# Substitutions in a minibinder against a Roadblock/LC7 domain protein

The target was a Roadblock/LC7 domain-containing protein from Myxococcota, and the binder was a 67-residue minibinder.

Target sequence: MKRIIQERRGKRSEECAMALRYQLEYSRERGRLDALVVADDGGLLVASAGAEGLCEELGAMAQAFGQTFIPPHDLPSLEGGEIAIRPLRICGEQFYLASLGGGVARDAILERTKLGIKRILDTN

Starting design: MLEEIRRKVETEIRINPERGEAEVKFTFKELGVSVEIEIELPDLPEVPELKEKFVLFVEGFLEARAQ

All structures and changes in binding described here came from computation, not measurement.

The binder's third strand lay alongside a target strand, with S34, E36 and E38 forming backbone hydrogen bonds to target G81, I83 and I85. Binder V35 and I37, together with K53 and F54 of the second helix, surrounded target F65. Farther along that helix, F57 and F61 rested on target L75 and nearby residues. Salt bridges joined binder R19, E36 and R65 to target E111, R106 and E79, respectively, and binder E21 and E38 to target K114.

Each candidate was built from and compared with the reference, the best design so far, which at first was the starting design.

## S34->D, E38->K and L50->I

The predicted change in binding for S34->D, E38->K and L50->I was a large decrease. No reliable placement on the target emerged. Binder S34 and E38 had both joined the strand pairing, while L50 only grazed target F65. Lysine at 38 would face target K114 with a like charge, a plausible but unisolated cost.

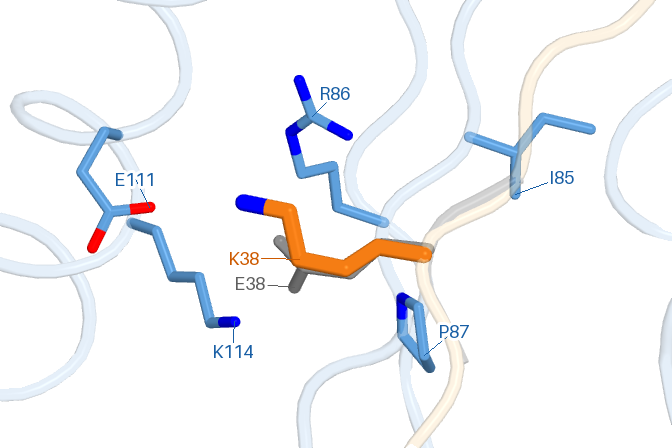
E38->K overlaid on the reference pose near target R86, E111 and K114, with the old side chain gray, the new one orange and target residues blue. Dashes in these pictures mark polar contacts in a single prediction; some don't hold up in repeat predictions, and the text doesn't count them.

## S34->D, E36->N and K53->A

According to the structural model, S34->D, E36->N and K53->A greatly weakened binding. The candidate's position was uncertain. Neutral asparagine could not keep binder E36's salt bridge to target R106, and alanine lacked the long chain that K53 had laid against target F65.

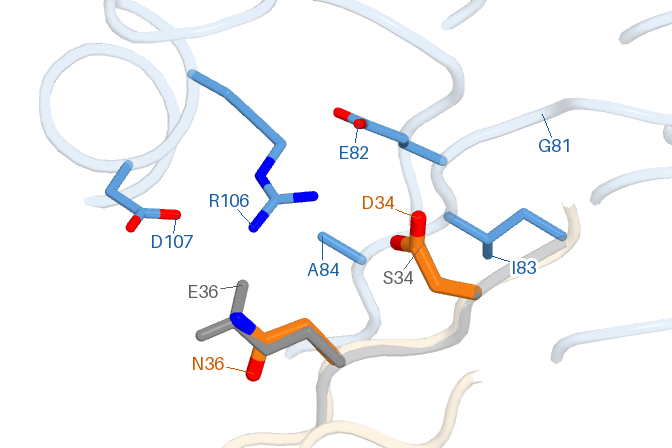
E36->N and S34->D overlaid on the reference pose near target E82, I83 and R106.

## E40->Y and K53->E

With E40->Y and K53->E, predicted binding went down sharply. The complex could not be modelled with confidence. Binder E40 had made no lasting contact, so suspicion fell more on position 53, where a shorter, acidic side chain replaced the lysine beside target F65.

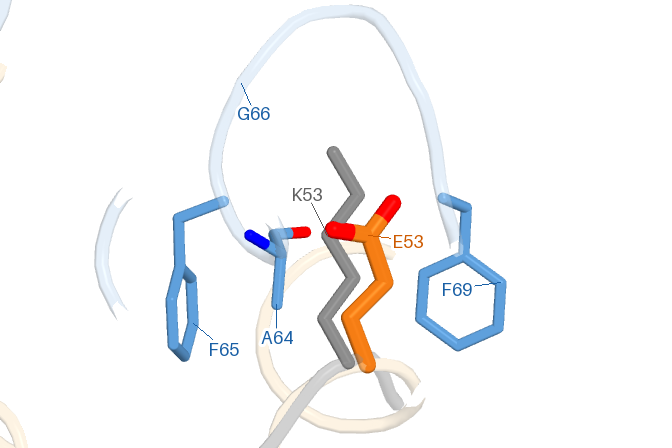
K53->E overlaid on the reference pose near target A64, F65 and F69.

## E23->T and F54->I

Versus the reference, E23->T with F54->I was predicted to bind far worse. No dependable arrangement was found. Threonine removed a binder charge close to the similarly charged target D107, but isoleucine removed an aromatic ring from against target F65, which may have mattered more.

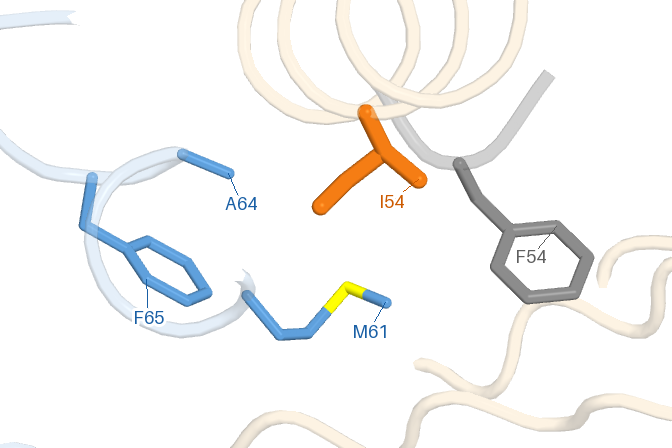
F54->I near target M61, A64 and F65.

## E40->D and R65->L

The E40->D, R65->L candidate's modelled engagement with the target faded markedly. Its placement was unresolved. Leucine could not form binder R65's salt bridge to target E79, while E40 had no steady partner to lose. Whether that bridge explained so large a drop was unclear.

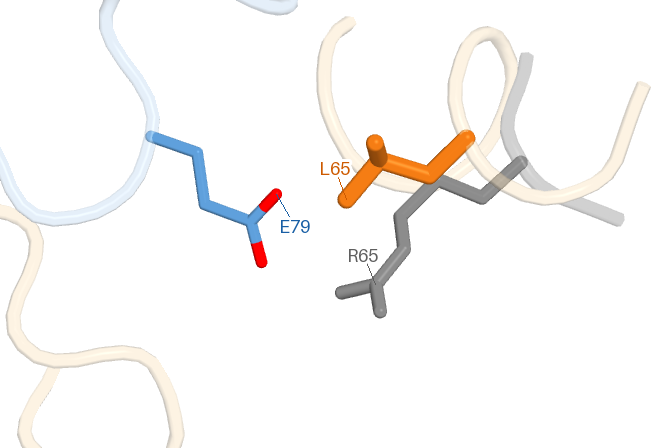
R65->L overlaid on the reference pose near target E79.

## F54->L, F57->L and A64->I

For F54->L, F57->L and A64->I, the computed result was a large decrease in binding. The binder found no convincing position. Its F54 had covered target F65, and its F57 target M61 and L75; smaller leucines may have underfilled this hydrophobic surface. Binder A64 had only brushed target D74.

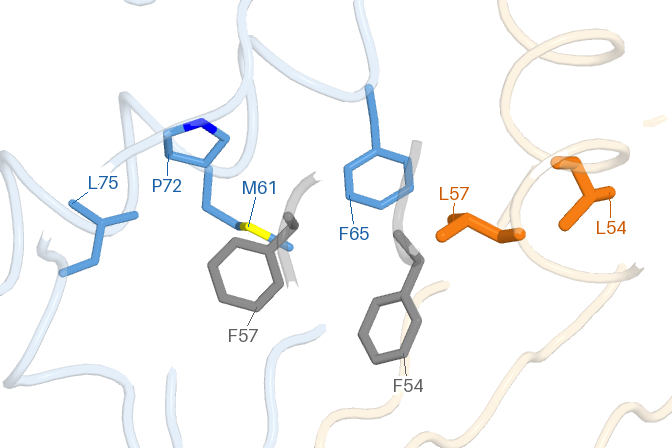
F57->L and F54->L overlaid on the reference pose near target M61, F65 and L75.

## F61->K and R65->A

The structural model indicated that F61->K with R65->A increased binding. Binder F61 had rested on target L75, P76 and E79. Lysine instead lay against target L78 and E79 and hydrogen-bonded to the L78 backbone, a good use of its greasy stem and polar tip.

Binder A65 gave up the salt bridge to target E79, showing that it was dispensable here. Elsewhere, binder G32 gained a backbone hydrogen bond to target G81, and binder L50 settled against target F65. This candidate became the reference.

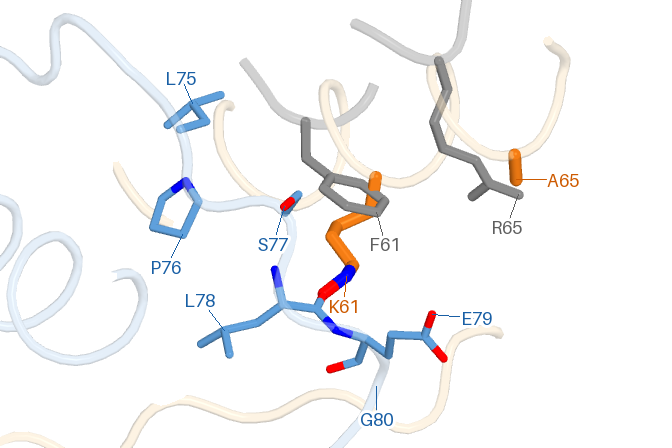
F61->K and R65->A near target L75, P76, L78 and E79.

## E59->R and K61->L

Predicted binding fell steeply with E59->R and K61->L. The binder shifted, and L61 met target F69 instead of L78 and E79. Leucine could not supply lysine's side-chain hydrogen bond, and binder G32 and L50 lost their recent contacts. Neither residue at binder position 59 touched the target steadily, though the charge reversal could have acted indirectly.

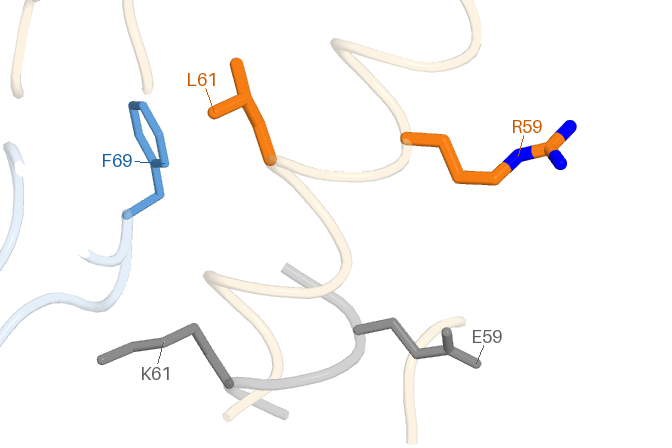
K61->L and E59->R near target F69, with the old binder overlaid on the new pose.

## V35->Y, E36->F and E49->R

Against the reference, V35->Y, E36->F and E49->R were expected to bind far worse. No trustworthy complex resulted. Tyrosine may have crowded the space binder V35 occupied against target F65 and I83, and phenylalanine at 36 offered no charge for target R106. Binder E49 had lacked a steady contact.

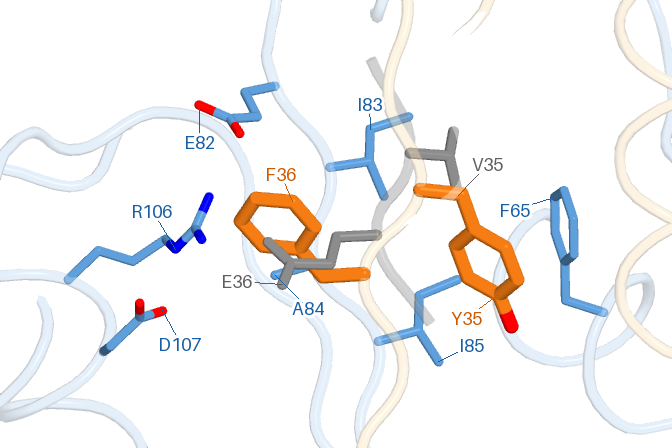
E36->F and V35->Y near target F65, I83 and R106.

## L50->A and G60->E

With L50->A and G60->E, engagement with the target likely faded. Binder A50 scarcely reached target F65, which leucine had packed against. Binder E60 brought a charge to the edge of hydrophobic target L75, where glycine had made no steady contact. Either could account for the predicted loss.

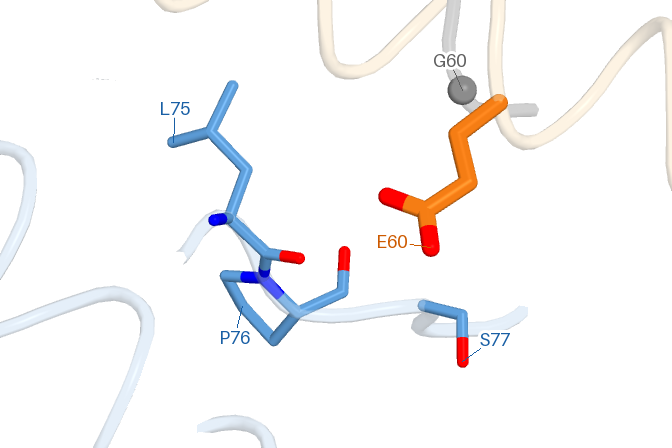
G60->E near target L75, P76 and S77.

## G32->I and V35->G

The predicted effect of G32->I and V35->G on binding was a large decrease. The candidate could not be placed reliably. Glycine at binder position 35 left no side chain for target F65 and I83, and it generally destabilizes strands. Isoleucine may also have disfavored the backbone shape that let binder G32 bond to target G81.

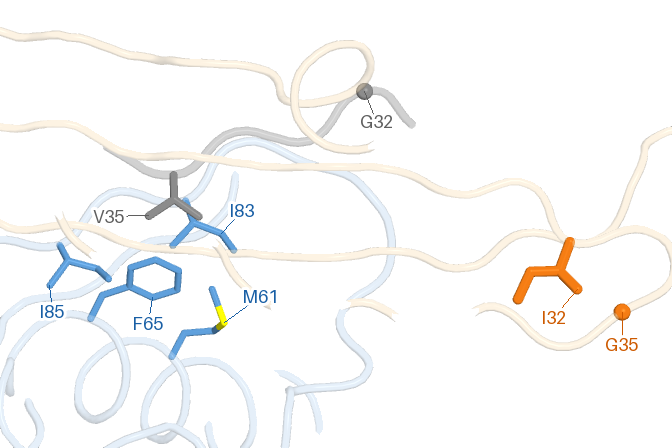
V35->G and G32->I overlaid on the reference pose near target F65, I83 and I85.

## V33->N and S34->E

In the structural model, V33->N with S34->E decreased binding. Binder E34 kept the backbone pairing and gained a salt bridge to target R106, but also approached acidic target E82. Binder N33 loosened valine's contact with target G80, and binder G32 lost its hydrogen bond. The new salt bridge apparently did not offset these costs.

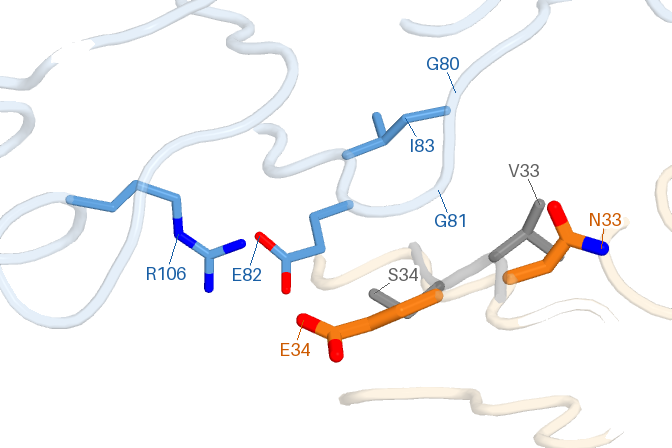
S34->E and V33->N near target G80, E82 and R106.

## I37->L and K53->E

With I37->L and K53->E, computed binding went down substantially. The binder shifted, and its L37 touched target F69, I85 and P87 as well as F65. Binder E53, however, lost lysine's packing on target A64 and F65 and its hydrogen bond to the A64 backbone. A carboxylate cannot donate that bond, which may help explain why both candidates carrying it fared poorly.

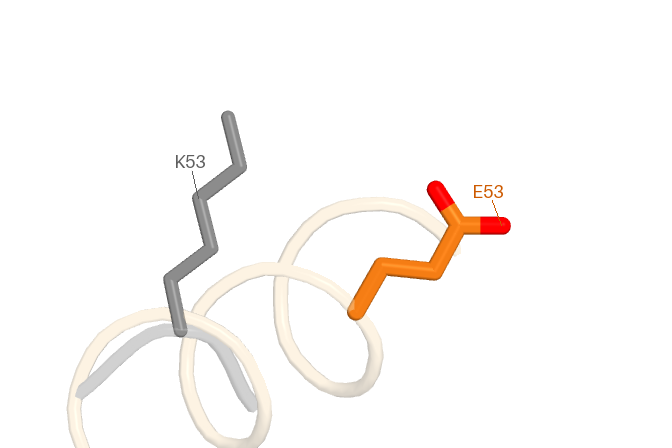
K53->E, with the old binder overlaid on the new pose and no target residue near enough to draw.

## E46->L and L56->F

Versus the reference, E46->L with L56->F was predicted to bind better. Neither position in the binder's second helix touched the target steadily, before or after, so the contacts did not explain the gain. Both substitutions were carried into the new reference.

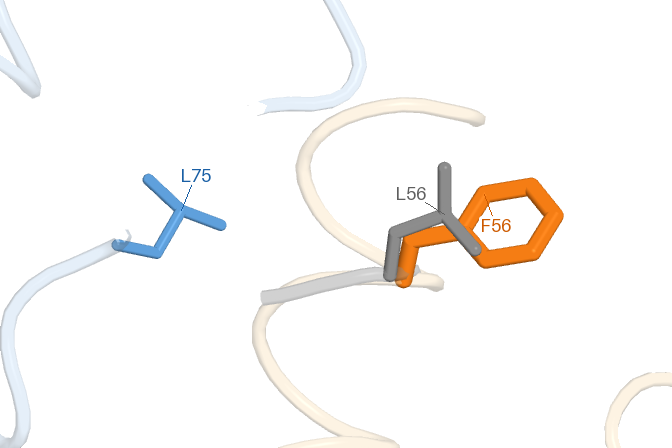
L56->F near target L75.

## E36->L and I37->P

The E36->L, I37->P candidate's predicted engagement dropped sharply. The binder sat differently, and both positions lost their hold, including the backbone bonds from 36 to target I83 and I85 and the packing of 37 on target F65 and I85. Proline lacks an amide hydrogen and distorts strands, making it a likely contributor.

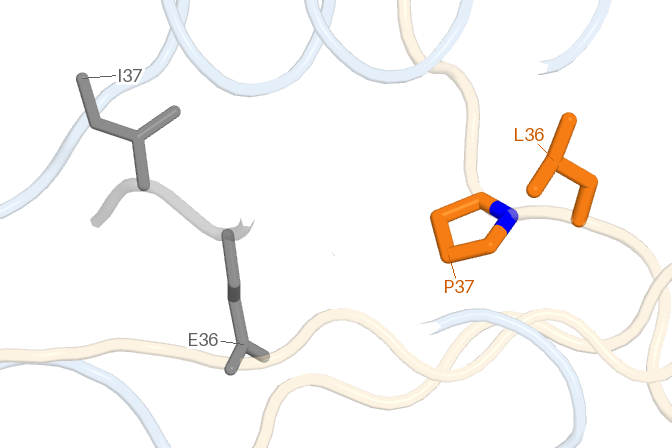
E36->L and I37->P, with the old binder overlaid on the new pose and no target residue near enough to draw.

## K25->R, V33->G and E36->S

The modelled change in binding for K25->R, V33->G and E36->S was a large decrease. Binder S36 preserved the backbone pairing but lost the salt bridge to target R106, and G33 only skimmed target G80 and its neighbors. Binder position 25 remained out of contact. The pose shifted and binder K53 lost its bond to target A64, perhaps because glycine loosened the strand.

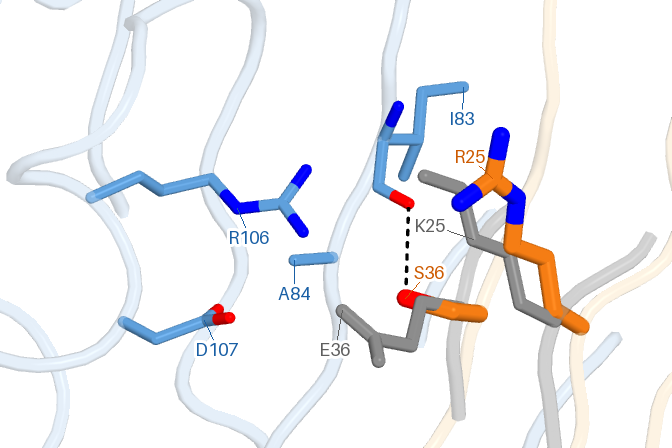
E36->S and K25->R near target I83, R106 and D107.

## R19->K, E36->M and K53->Q

According to the structural model, R19->K, E36->M and K53->Q left binding about the same. Binder K19 kept the salt bridge to target E111. Binder M36 lost the bridge to target R106, but escaped the like charge of D107 and packed on A84. Binder Q53, a hydrogen-bond donor like lysine, bonded to the backbone of target A64 and F69 while staying against F65. The reference was retained.

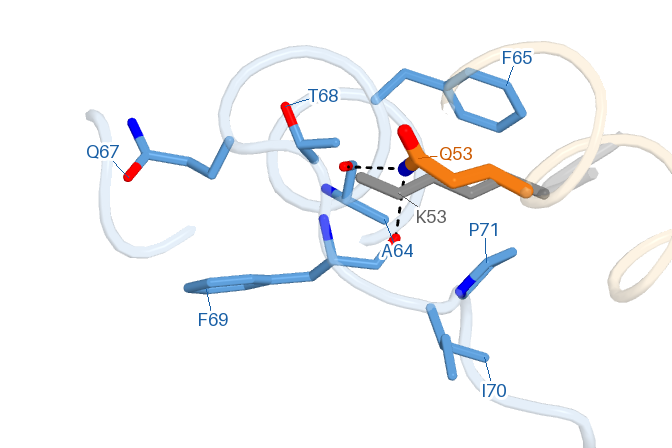
K53->Q near target A64, F65, T68 and F69.

## F56->L, K61->L and A65->R

With F56->L, K61->L and A65->R, predicted binding went up. Binder L61 traded the hydrogen bond to target L78 for packing on P76 and E79, and binder R65 restored the salt bridge to target E79. Binder L56 lightly touched target P71, and binder F57 gained contact with target P72 and I83, although L50 lost its packing on target F65.

K61->L had earlier accompanied a steep predicted loss alongside binder R59 and A65, so its value seemed to depend on its surroundings. This candidate became the reference.

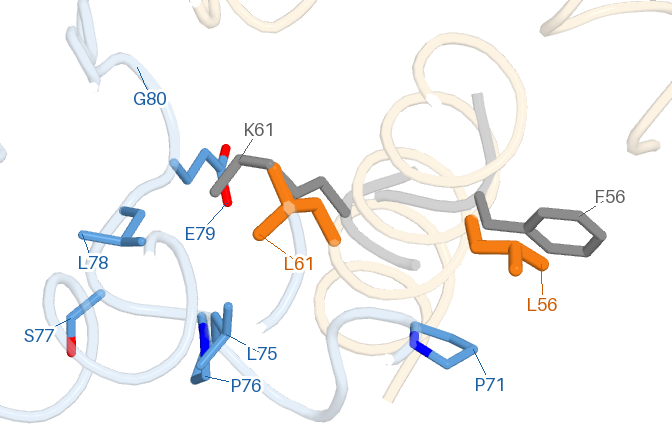
K61->L and F56->L near target P71, P76 and E79.

## The resulting design

The last candidate was the best overall, with a confidently modelled interface and predicted binding far better than the start. Because positions 56 and 65 had reverted, it differed from the start only by E46->L and F61->L, neither tested alone.

Final design: MLEEIRRKVETEIRINPERGEAEVKFTFKELGVSVEIEIELPDLPLVPELKEKFVLFVEGLLEARAQ

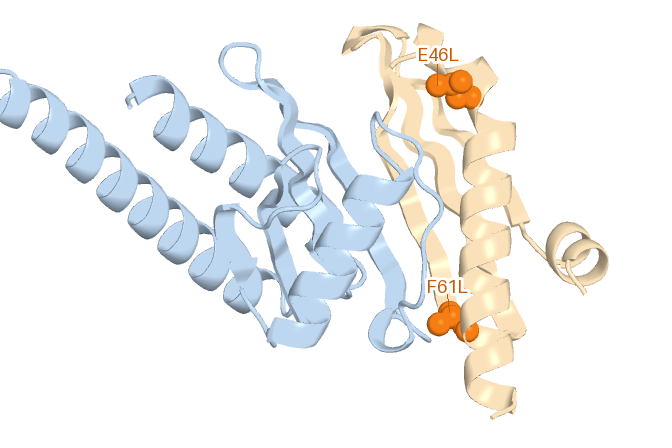
The final complex, with the target pale blue, the binder pale orange and side chains that differ from the start as orange spheres.

## What the target wants from a binder

The predictions favored an intact strand at binder positions 34 to 38, paired with target G81, I83 and I85. They favored hydrophobic cover for target F65 from binder V35, I37 and F54, with aromatic F57 spanning target M61, L75 and I83. Binder position 53 suited a long hydrogen-bond donor, lysine or glutamine. Near target P76 and E79, the best pairing was binder L61 with R65, though K61 with A65 also improved on the start.

Around this core, the favored design matched binder R19, E36 and E38 to target E111, R106 and K114, although lysine at 19 and methionine at 36 were tolerated in combination.

The predictions disfavored candidates with glycine at binder position 33 or 35, proline at 37, an acid at 34 or 53, tyrosine at 35, or smaller side chains at 54 and 57. Since substitutions always came in groups, these cautions were inferences from combinations.